# Swapping residues in a minibinder against an LGFP repeat-containing protein

The target was an LGFP repeat-containing protein from Streptosporangiaceae.

Target sequence: MRLRTSLTALLSATAVAVTLTAATTSPANAAAIPKFKQPKVFGTSFQKDPKHDFTKRISPRHDGVLRGWITHHRGGIAEYEPIKWAKGKHTQGRFVGPPEGDVTRYASPISKNVAFYSSYGCRGGDGGVTVDNRGVGDKRCSRKEFFSRLKDRHPALITVYRGKIVKFQEIYVP

Starting binder: MKKEKVDYKLKSIKRLSKTDDSSTFKLSYYPKDSKEKKEKTITLSKEDAENLPSFFQGGNKKLQKIINKAINS

This is the structural model for those sequences.
Amino acid sequence: MRLRTSLTALLSATAVAVTLTAATTSPANAAAIPKFKQPKVFGTSFQKDPKHDFTKRISPRHDGVLRGWITHHRGGIAEYEPIKWAKGKHTQGRFVGPPEGDVTRYASPISKNVAFYSSYGCRGGDGGVTVDNRGVGDKRCSRKEFFSRLKDRHPALITVYRGKIVKFQEIYVP
Amino acid sequence: MKKEKVDYKLKSIKRLSKTDDSSTFKLSYYPKDSKEKKEKTITLSKEDAENLPSFFQGGNKKLQKIINKAINS
């Protein structure tokens, strides 16, 4: 006796003509991130946000791509600041944040769908560099991996869209 | 500094392995006027691998020559 059909489940509902409609919920669309103007990856000046209101405690940078790093994280809210490349006299240089006493600091929720790109691989990687031709990480890693990295103050391209951090791309540093 | 002319478009650099004194990388690139992605492997000394930031800035002629030679070989 070959049981061929899962369709037979319809037949026993004669006393209750209730069609169970599976609600087809559209997947929550991650809103497509606009194509924002890209900063110079090793830019030597801080990016400005002249309309930003620094008097508010949760105060996102206006939408766009910031060269910056996360300075603090609590409860899914990241604080972040601009960075610049400071050339060394006899070395490759380093990224630096704003001078001590500068109040330039942004705060944004991290999107549930944040796109995280590592410059040195995901957890358990061979410690390999994985970057594009700009030196920007191109290995997609999980949101969990992103949160595990937040203490590192890693230089990054931080994309803000609709007040949330929606993309975080590490910049290669030796 | 003036960027050297190249006849390919570099897409990505991925480390394949690392030893105490060298690193081996996979270069992914598009040849001139081609949509076909190609790959080449190079081995860089520890010092050259550590100087990749200067290559990304466009100021490292040594690394540019190494990468050009590998892609054109």

All structures and binding outcomes here were computed predictions, and none was measured in the laboratory.

## 1. Pro53Met and Gln57Phe

The first candidate placed two hydrophobic side chains in the binder's helix 1. The starting design had no reliable pose, so the old residues had no assignable contacts. Computed binding went down, and the start remained the best design so far. The candidate's placement was also uncertain, leaving no contacts to explain the drop.

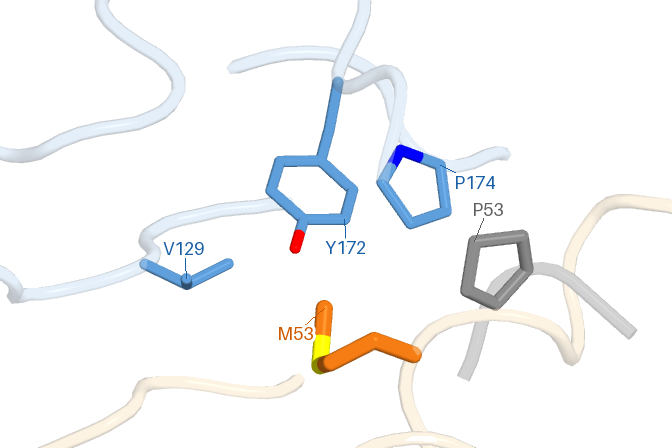
Pro53Met near target Val129, Tyr172 and Pro174, with the old binder laid onto the new pose (old side chain gray, new orange, target residues blue). The close-ups each come from a single predicted structure, whose polar contacts are dashed; the text counts only contacts that most of the models share.

## 2. Lys14Leu

Leucine replaced a lysine in strand 1 of the still unplaced binder. The candidate ranked worse and was discarded. It too lacked a dependable pose, so the cause was unclear.

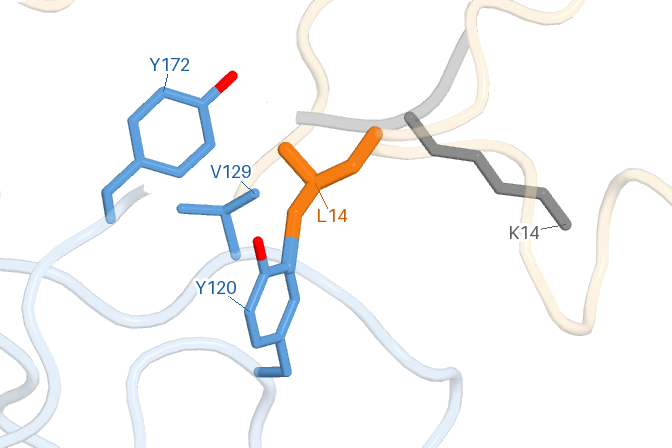
Lys14Leu near target Tyr120, Val129 and Tyr172, with the old binder laid onto the new pose.

## 3. Arg15Gln

The next residue along strand 1, also without known contacts, changed from arginine to neutral glutamine. Predicted affinity rose sharply, and this became the best design so far. The binder now docked convincingly: Gln15 lay against target Gly128 and Val129 and made a backbone-to-backbone hydrogen bond with Val129. The shorter, uncharged side chain may have let the two backbones approach.

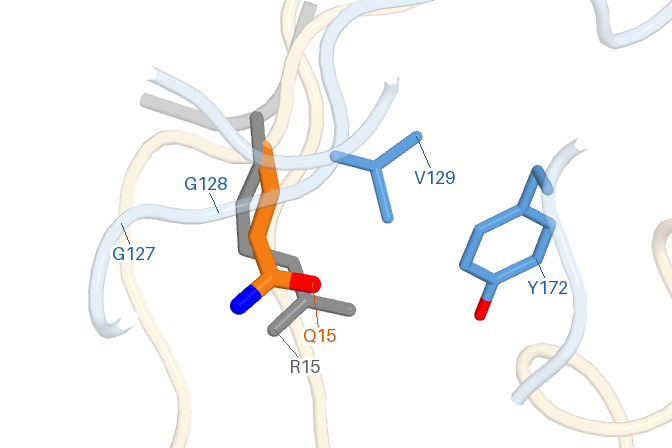
Arg15Gln beside target Gly127, Gly128, Val129 and Tyr172.

## 4. Pro53Thr

Pro53, in helix 1, rested on target Phe42, Gln92, Tyr172 and Pro174. Replacing it with threonine was predicted to improve binding, and the swap was kept. Thr53 touched target Phe42 and Trp85. Restoring the backbone NH that proline lacks may have helped the helix settle against these aromatic rings.

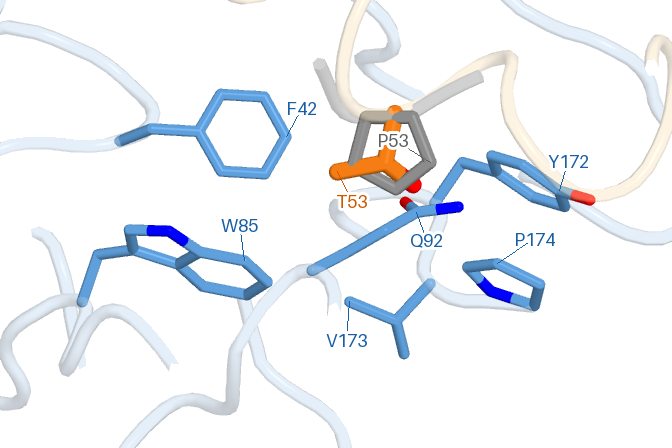
Pro53Thr among target Phe42, Trp85, Gln92, Tyr172, Val173 and Pro174.

## 5. Asn51Tyr and Leu52Lys

In helix 1, Asn51 hydrogen-bonded to target Gln92, while Leu52 grazed target Tyr172. Exchanging them for tyrosine and lysine was computed to be strongly unfavorable, and both swaps were dropped. The binder no longer had a trustworthy pose. Added bulk at 51 or charge at a hydrophobic position, 52, could have been responsible.

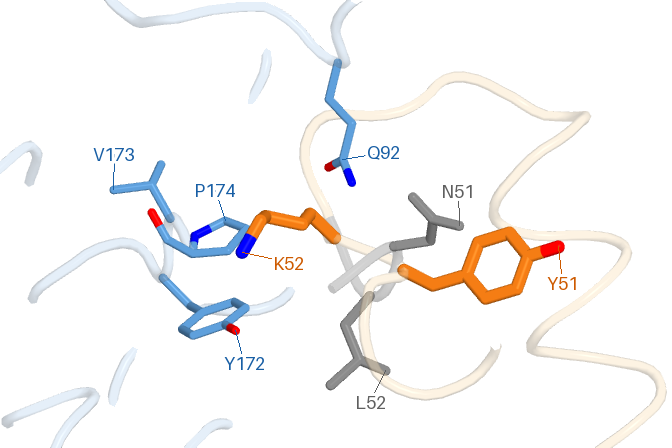
Asn51Tyr and Leu52Lys near target Gln92, Tyr172, Val173 and Pro174, with the variant laid onto the earlier pose.

## 6. Lys11Glu and Ser54Met

Lys11, in strand 1, paired its backbone with that of target Asn133, and Ser54, in helix 1, brushed target Gln92. With glutamate and methionine in their places, predicted affinity fell, so neither was retained. Glu11 kept the backbone bond and Met54 leaned on Gln92, but binder Glu50 lost its backbone hydrogen bond to Gln92. Methionine may have crowded that spot, although the charge reversal could also have mattered.

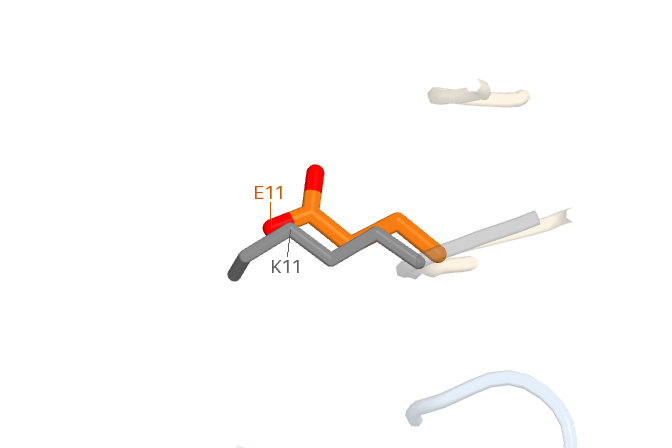
Lys11Glu, with no target residue close enough to be drawn.

## 7. Phe25Tyr and Gln57Ala

This candidate added a hydroxyl to Phe25, which met target Val129 from strand 2, and trimmed Gln57, which met target Phe42 and Trp85 from helix 1. Computed binding went up, and both swaps were carried forward. Tyr25 and Ala57 kept the same partners. Elsewhere, binder Leu52 now packed against target Tyr172, and binder Thr53 hydrogen-bonded to that tyrosine's backbone. Alanine perhaps let the helix sit closer, but neither swap was tested alone.

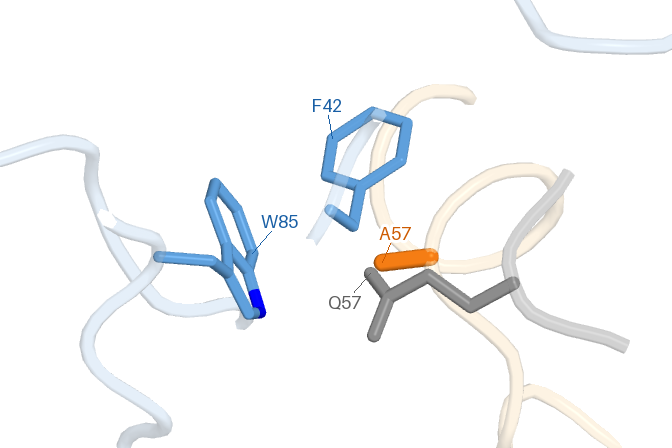
Gln57Ala beside target Phe42 and Trp85.

## 8. Lys11Leu and Phe56Leu

Two binder residues became leucine: Lys11, bonded through its backbone to target Asn133, and Phe56, which reached from helix 1 to target Phe42, Val131, Asn133, Arg134, Gly135 and Tyr172. The candidate ranked much worse and was set aside. Leu11 preserved the backbone bond, and binder Ile13 gained contact with target Val131, but Leu56 reached only Phe42, Gly135 and Tyr172. Leucine probably filled the site less well than a broad ring.

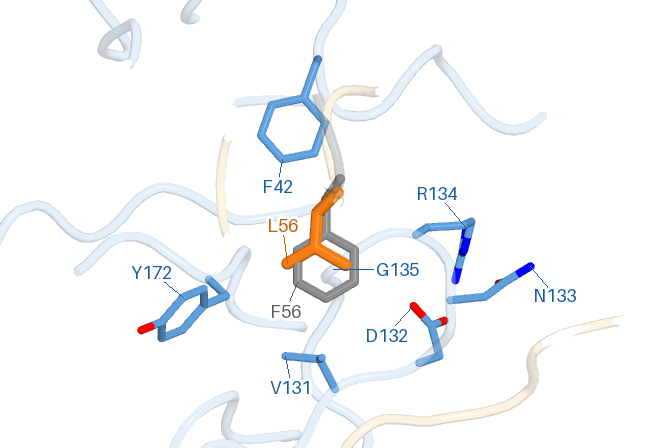
Phe56Leu among target Phe42, Val131, Asp132, Asn133, Arg134, Gly135 and Tyr172.

## 9. Glu50Pro and Phe56Leu

The same swap at Phe56 was paired with proline in place of Glu50, a helix 1 residue whose backbone bonded to target Gln92. Predicted affinity fell steeply, leaving the best design so far unchanged. Pro50 kept that bond, but Leu56 touched only target Phe42 and Gly135. Binder Leu52 and Thr53 also lost their hold on target Tyr172. Two large losses sharing Phe56Leu cast suspicion on that swap.

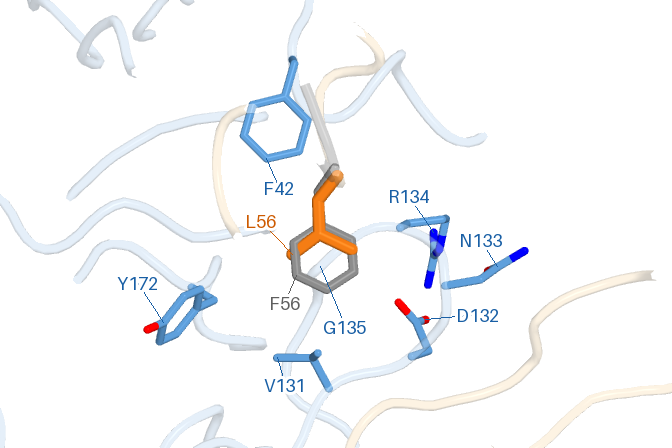
Phe56Leu among target Phe42, Val131, Asp132, Asn133, Arg134, Gly135 and Tyr172.

## 10. Ile13Val and Gly59Glu

Ile13, in strand 1, shared a backbone hydrogen bond with target Val131, while Gly59, in a binder loop, had no consistent partner. Valine and glutamate at these positions were computed to be favorable, giving a new best design so far. Val13 kept the backbone bond, although binder Leu10 lost one to target Asn133. Glu59 hydrogen-bonded to target Trp85 and lay against both Trp85 and Lys87. An acid suits an indole NH and a nearby lysine, so it plausibly contributed, though valine's share was unknown.

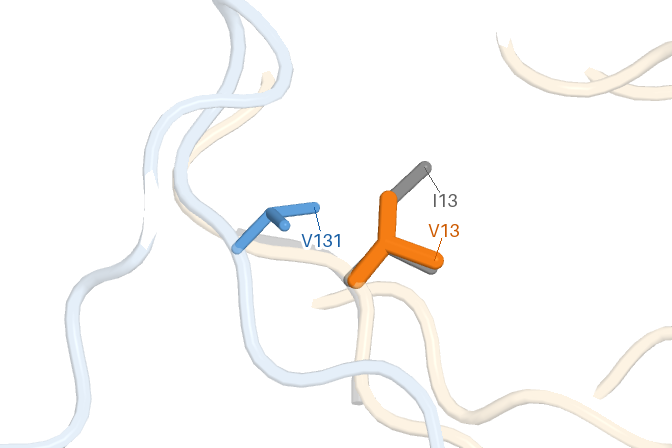
Ile13Val beside target Val131.

## 11. Asn51Leu

Asn51, which by now only skimmed target Gln92, was changed to leucine. Computed binding stayed about the same, and asparagine was retained. Leu51 made equally light contact, suggesting that this helix position contributed little to the interface.

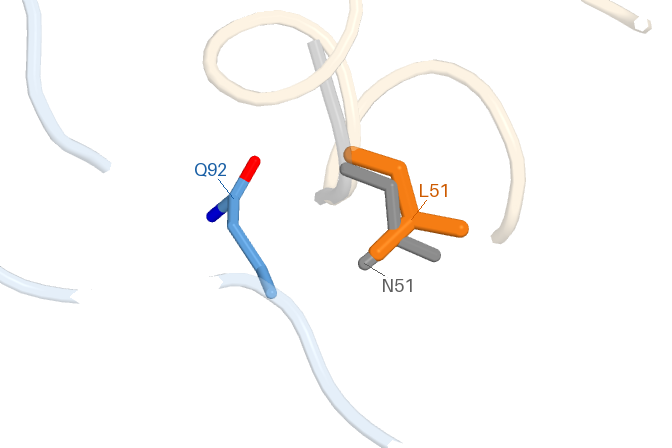
Asn51Leu beside target Gln92.

## 12. Lys11Ala and Phe56Trp

Lys11, backbone partner of target Asn133, shrank to alanine, while Phe56, lodged among target Phe42, Tyr172 and the segment around Arg134, grew to tryptophan. The pair was predicted to impair binding severely and was rejected. No reliable pose remained. The larger ring may not have fitted, though the loss of lysine could not be excluded as a cause.

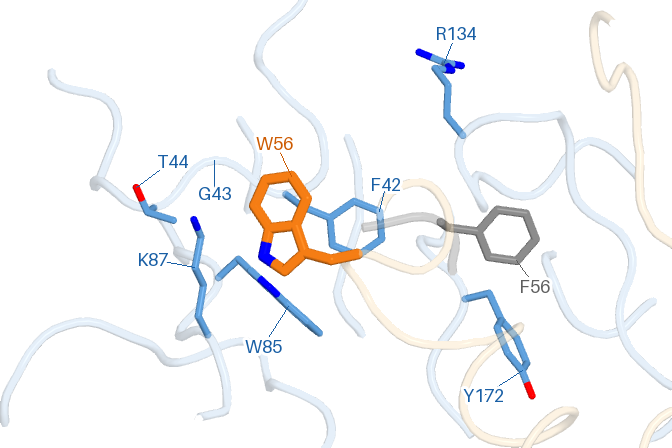
Phe56Trp near target Phe42, Trp85, Arg134 and Tyr172, with the variant laid onto the earlier pose.

## 13. Tyr25Phe and Phe56Glu

Tyr25, resting on target Val129, reverted to phenylalanine, and glutamate took Phe56's place between target Phe42, Val131 and Tyr172. Computed binding went down a long way, and neither swap was adopted. The binder's placement again became uncertain. Putting a charge into a largely nonpolar site seemed the likelier cause, since earlier designs had docked with Phe25.

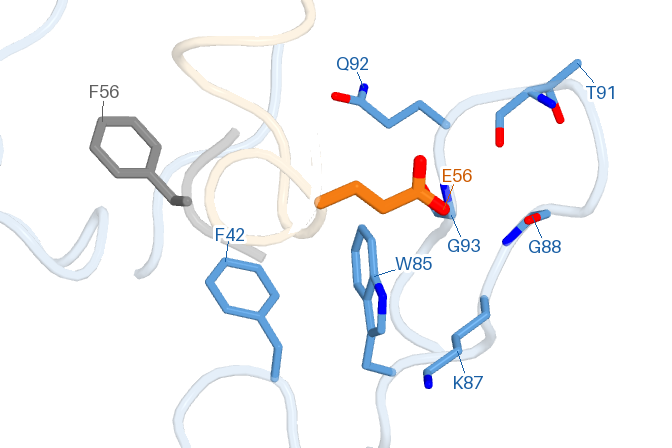
Phe56Glu near target Phe42, Trp85, Lys87 and Gln92, with the variant laid onto the earlier pose.

## 14. Tyr25Phe and Phe56Val

The same reversion beside target Val129 was combined with valine in the site occupied by Phe56. This candidate ranked far below the best design so far and was discarded. Phe25 still touched Val129, but Val56 reached only target Phe42, Arg134 and Gly135. Binder Glu50, Thr53 and Ser54 all lost backbone hydrogen bonds to target Gln92. Binder Leu10 regained its bond to target Asn133, and Thr53 met target Pro174. Valine, small and poorly suited to helices, may have shifted helix 1.

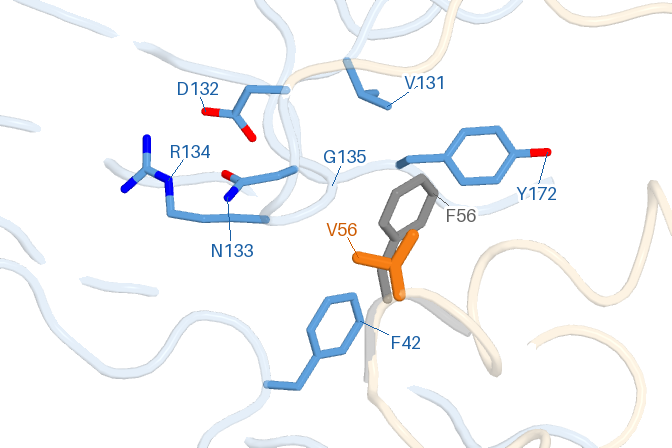
Phe56Val among target Phe42, Val131, Asp132, Asn133, Arg134, Gly135 and Tyr172.

## 15. Leu10Gln

Leu10, in strand 1, lay against target Asn133 and was replaced by polar glutamine. Predicted affinity fell markedly, so leucine stayed. Gln10 held no lasting contact with the target, although binder Val13 gained one with target Val131. Leucine's nonpolar bulk probably supported this end of the strand, either against the target or within the binder's own fold.

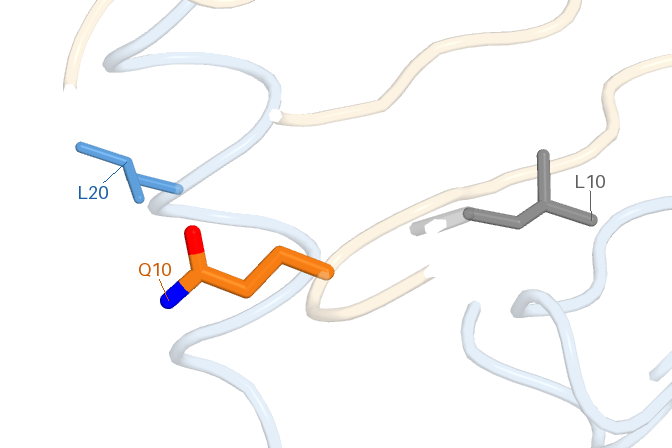
Leu10Gln near target Leu20, with the old binder laid onto the new pose.

## The final design

Candidate 10 was the overall best, with a confidently modelled interface and much stronger predicted binding than the start. It carried Ile13Val, Arg15Gln, Phe25Tyr, Pro53Thr, Gln57Ala and Gly59Glu.

Final binder: MKKEKVDYKLKSVKQLSKTDDSSTYKLSYYPKDSKEKKEKTITLSKEDAENLTSFFAGENKKLQKIINKAINS

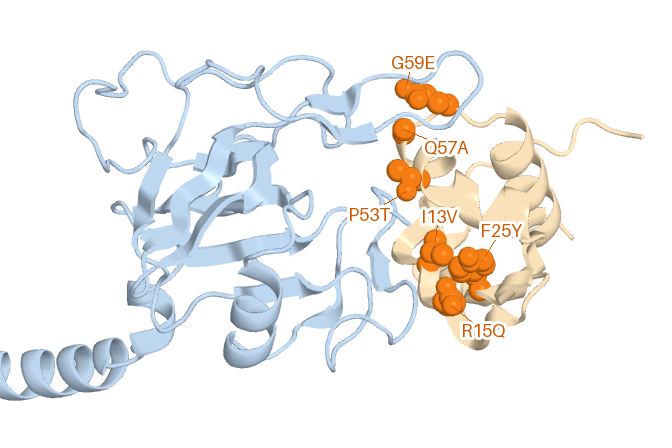
The final complex, with the target pale blue, the binder pale orange and the side chains that differ from the start as orange spheres.

## What the target wanted from a binder

The predictions favored a strand that paired with the target's backbone, binder positions 11, 13 and 15 meeting target Asn133, Val131 and Val129. Single swaps supported glutamine over arginine at 15 and leucine over glutamine at 10. Nearby, an aromatic ring at binder position 25 covered Val129.

On the helix, the predictions favored phenylalanine at 56, spanning target Phe42, Val131, Asn133, Arg134, Gly135 and Tyr172. Every candidate with a smaller, larger or charged residue there ranked much worse, although each carried a second swap. Threonine was preferred to proline at 53. The best design also set Leu52 against target Tyr172, a small Ala57 against target Phe42 and Trp85, and an acidic Glu59 beside target Trp85 and Lys87, though none of these was tested alone. Position 51 accepted either asparagine or leucine.

The changes to avoid, according to the predictions, were replacing Phe56, making position 10 polar and, more tentatively, disturbing the helix's backbone hydrogen bonds to target Gln92.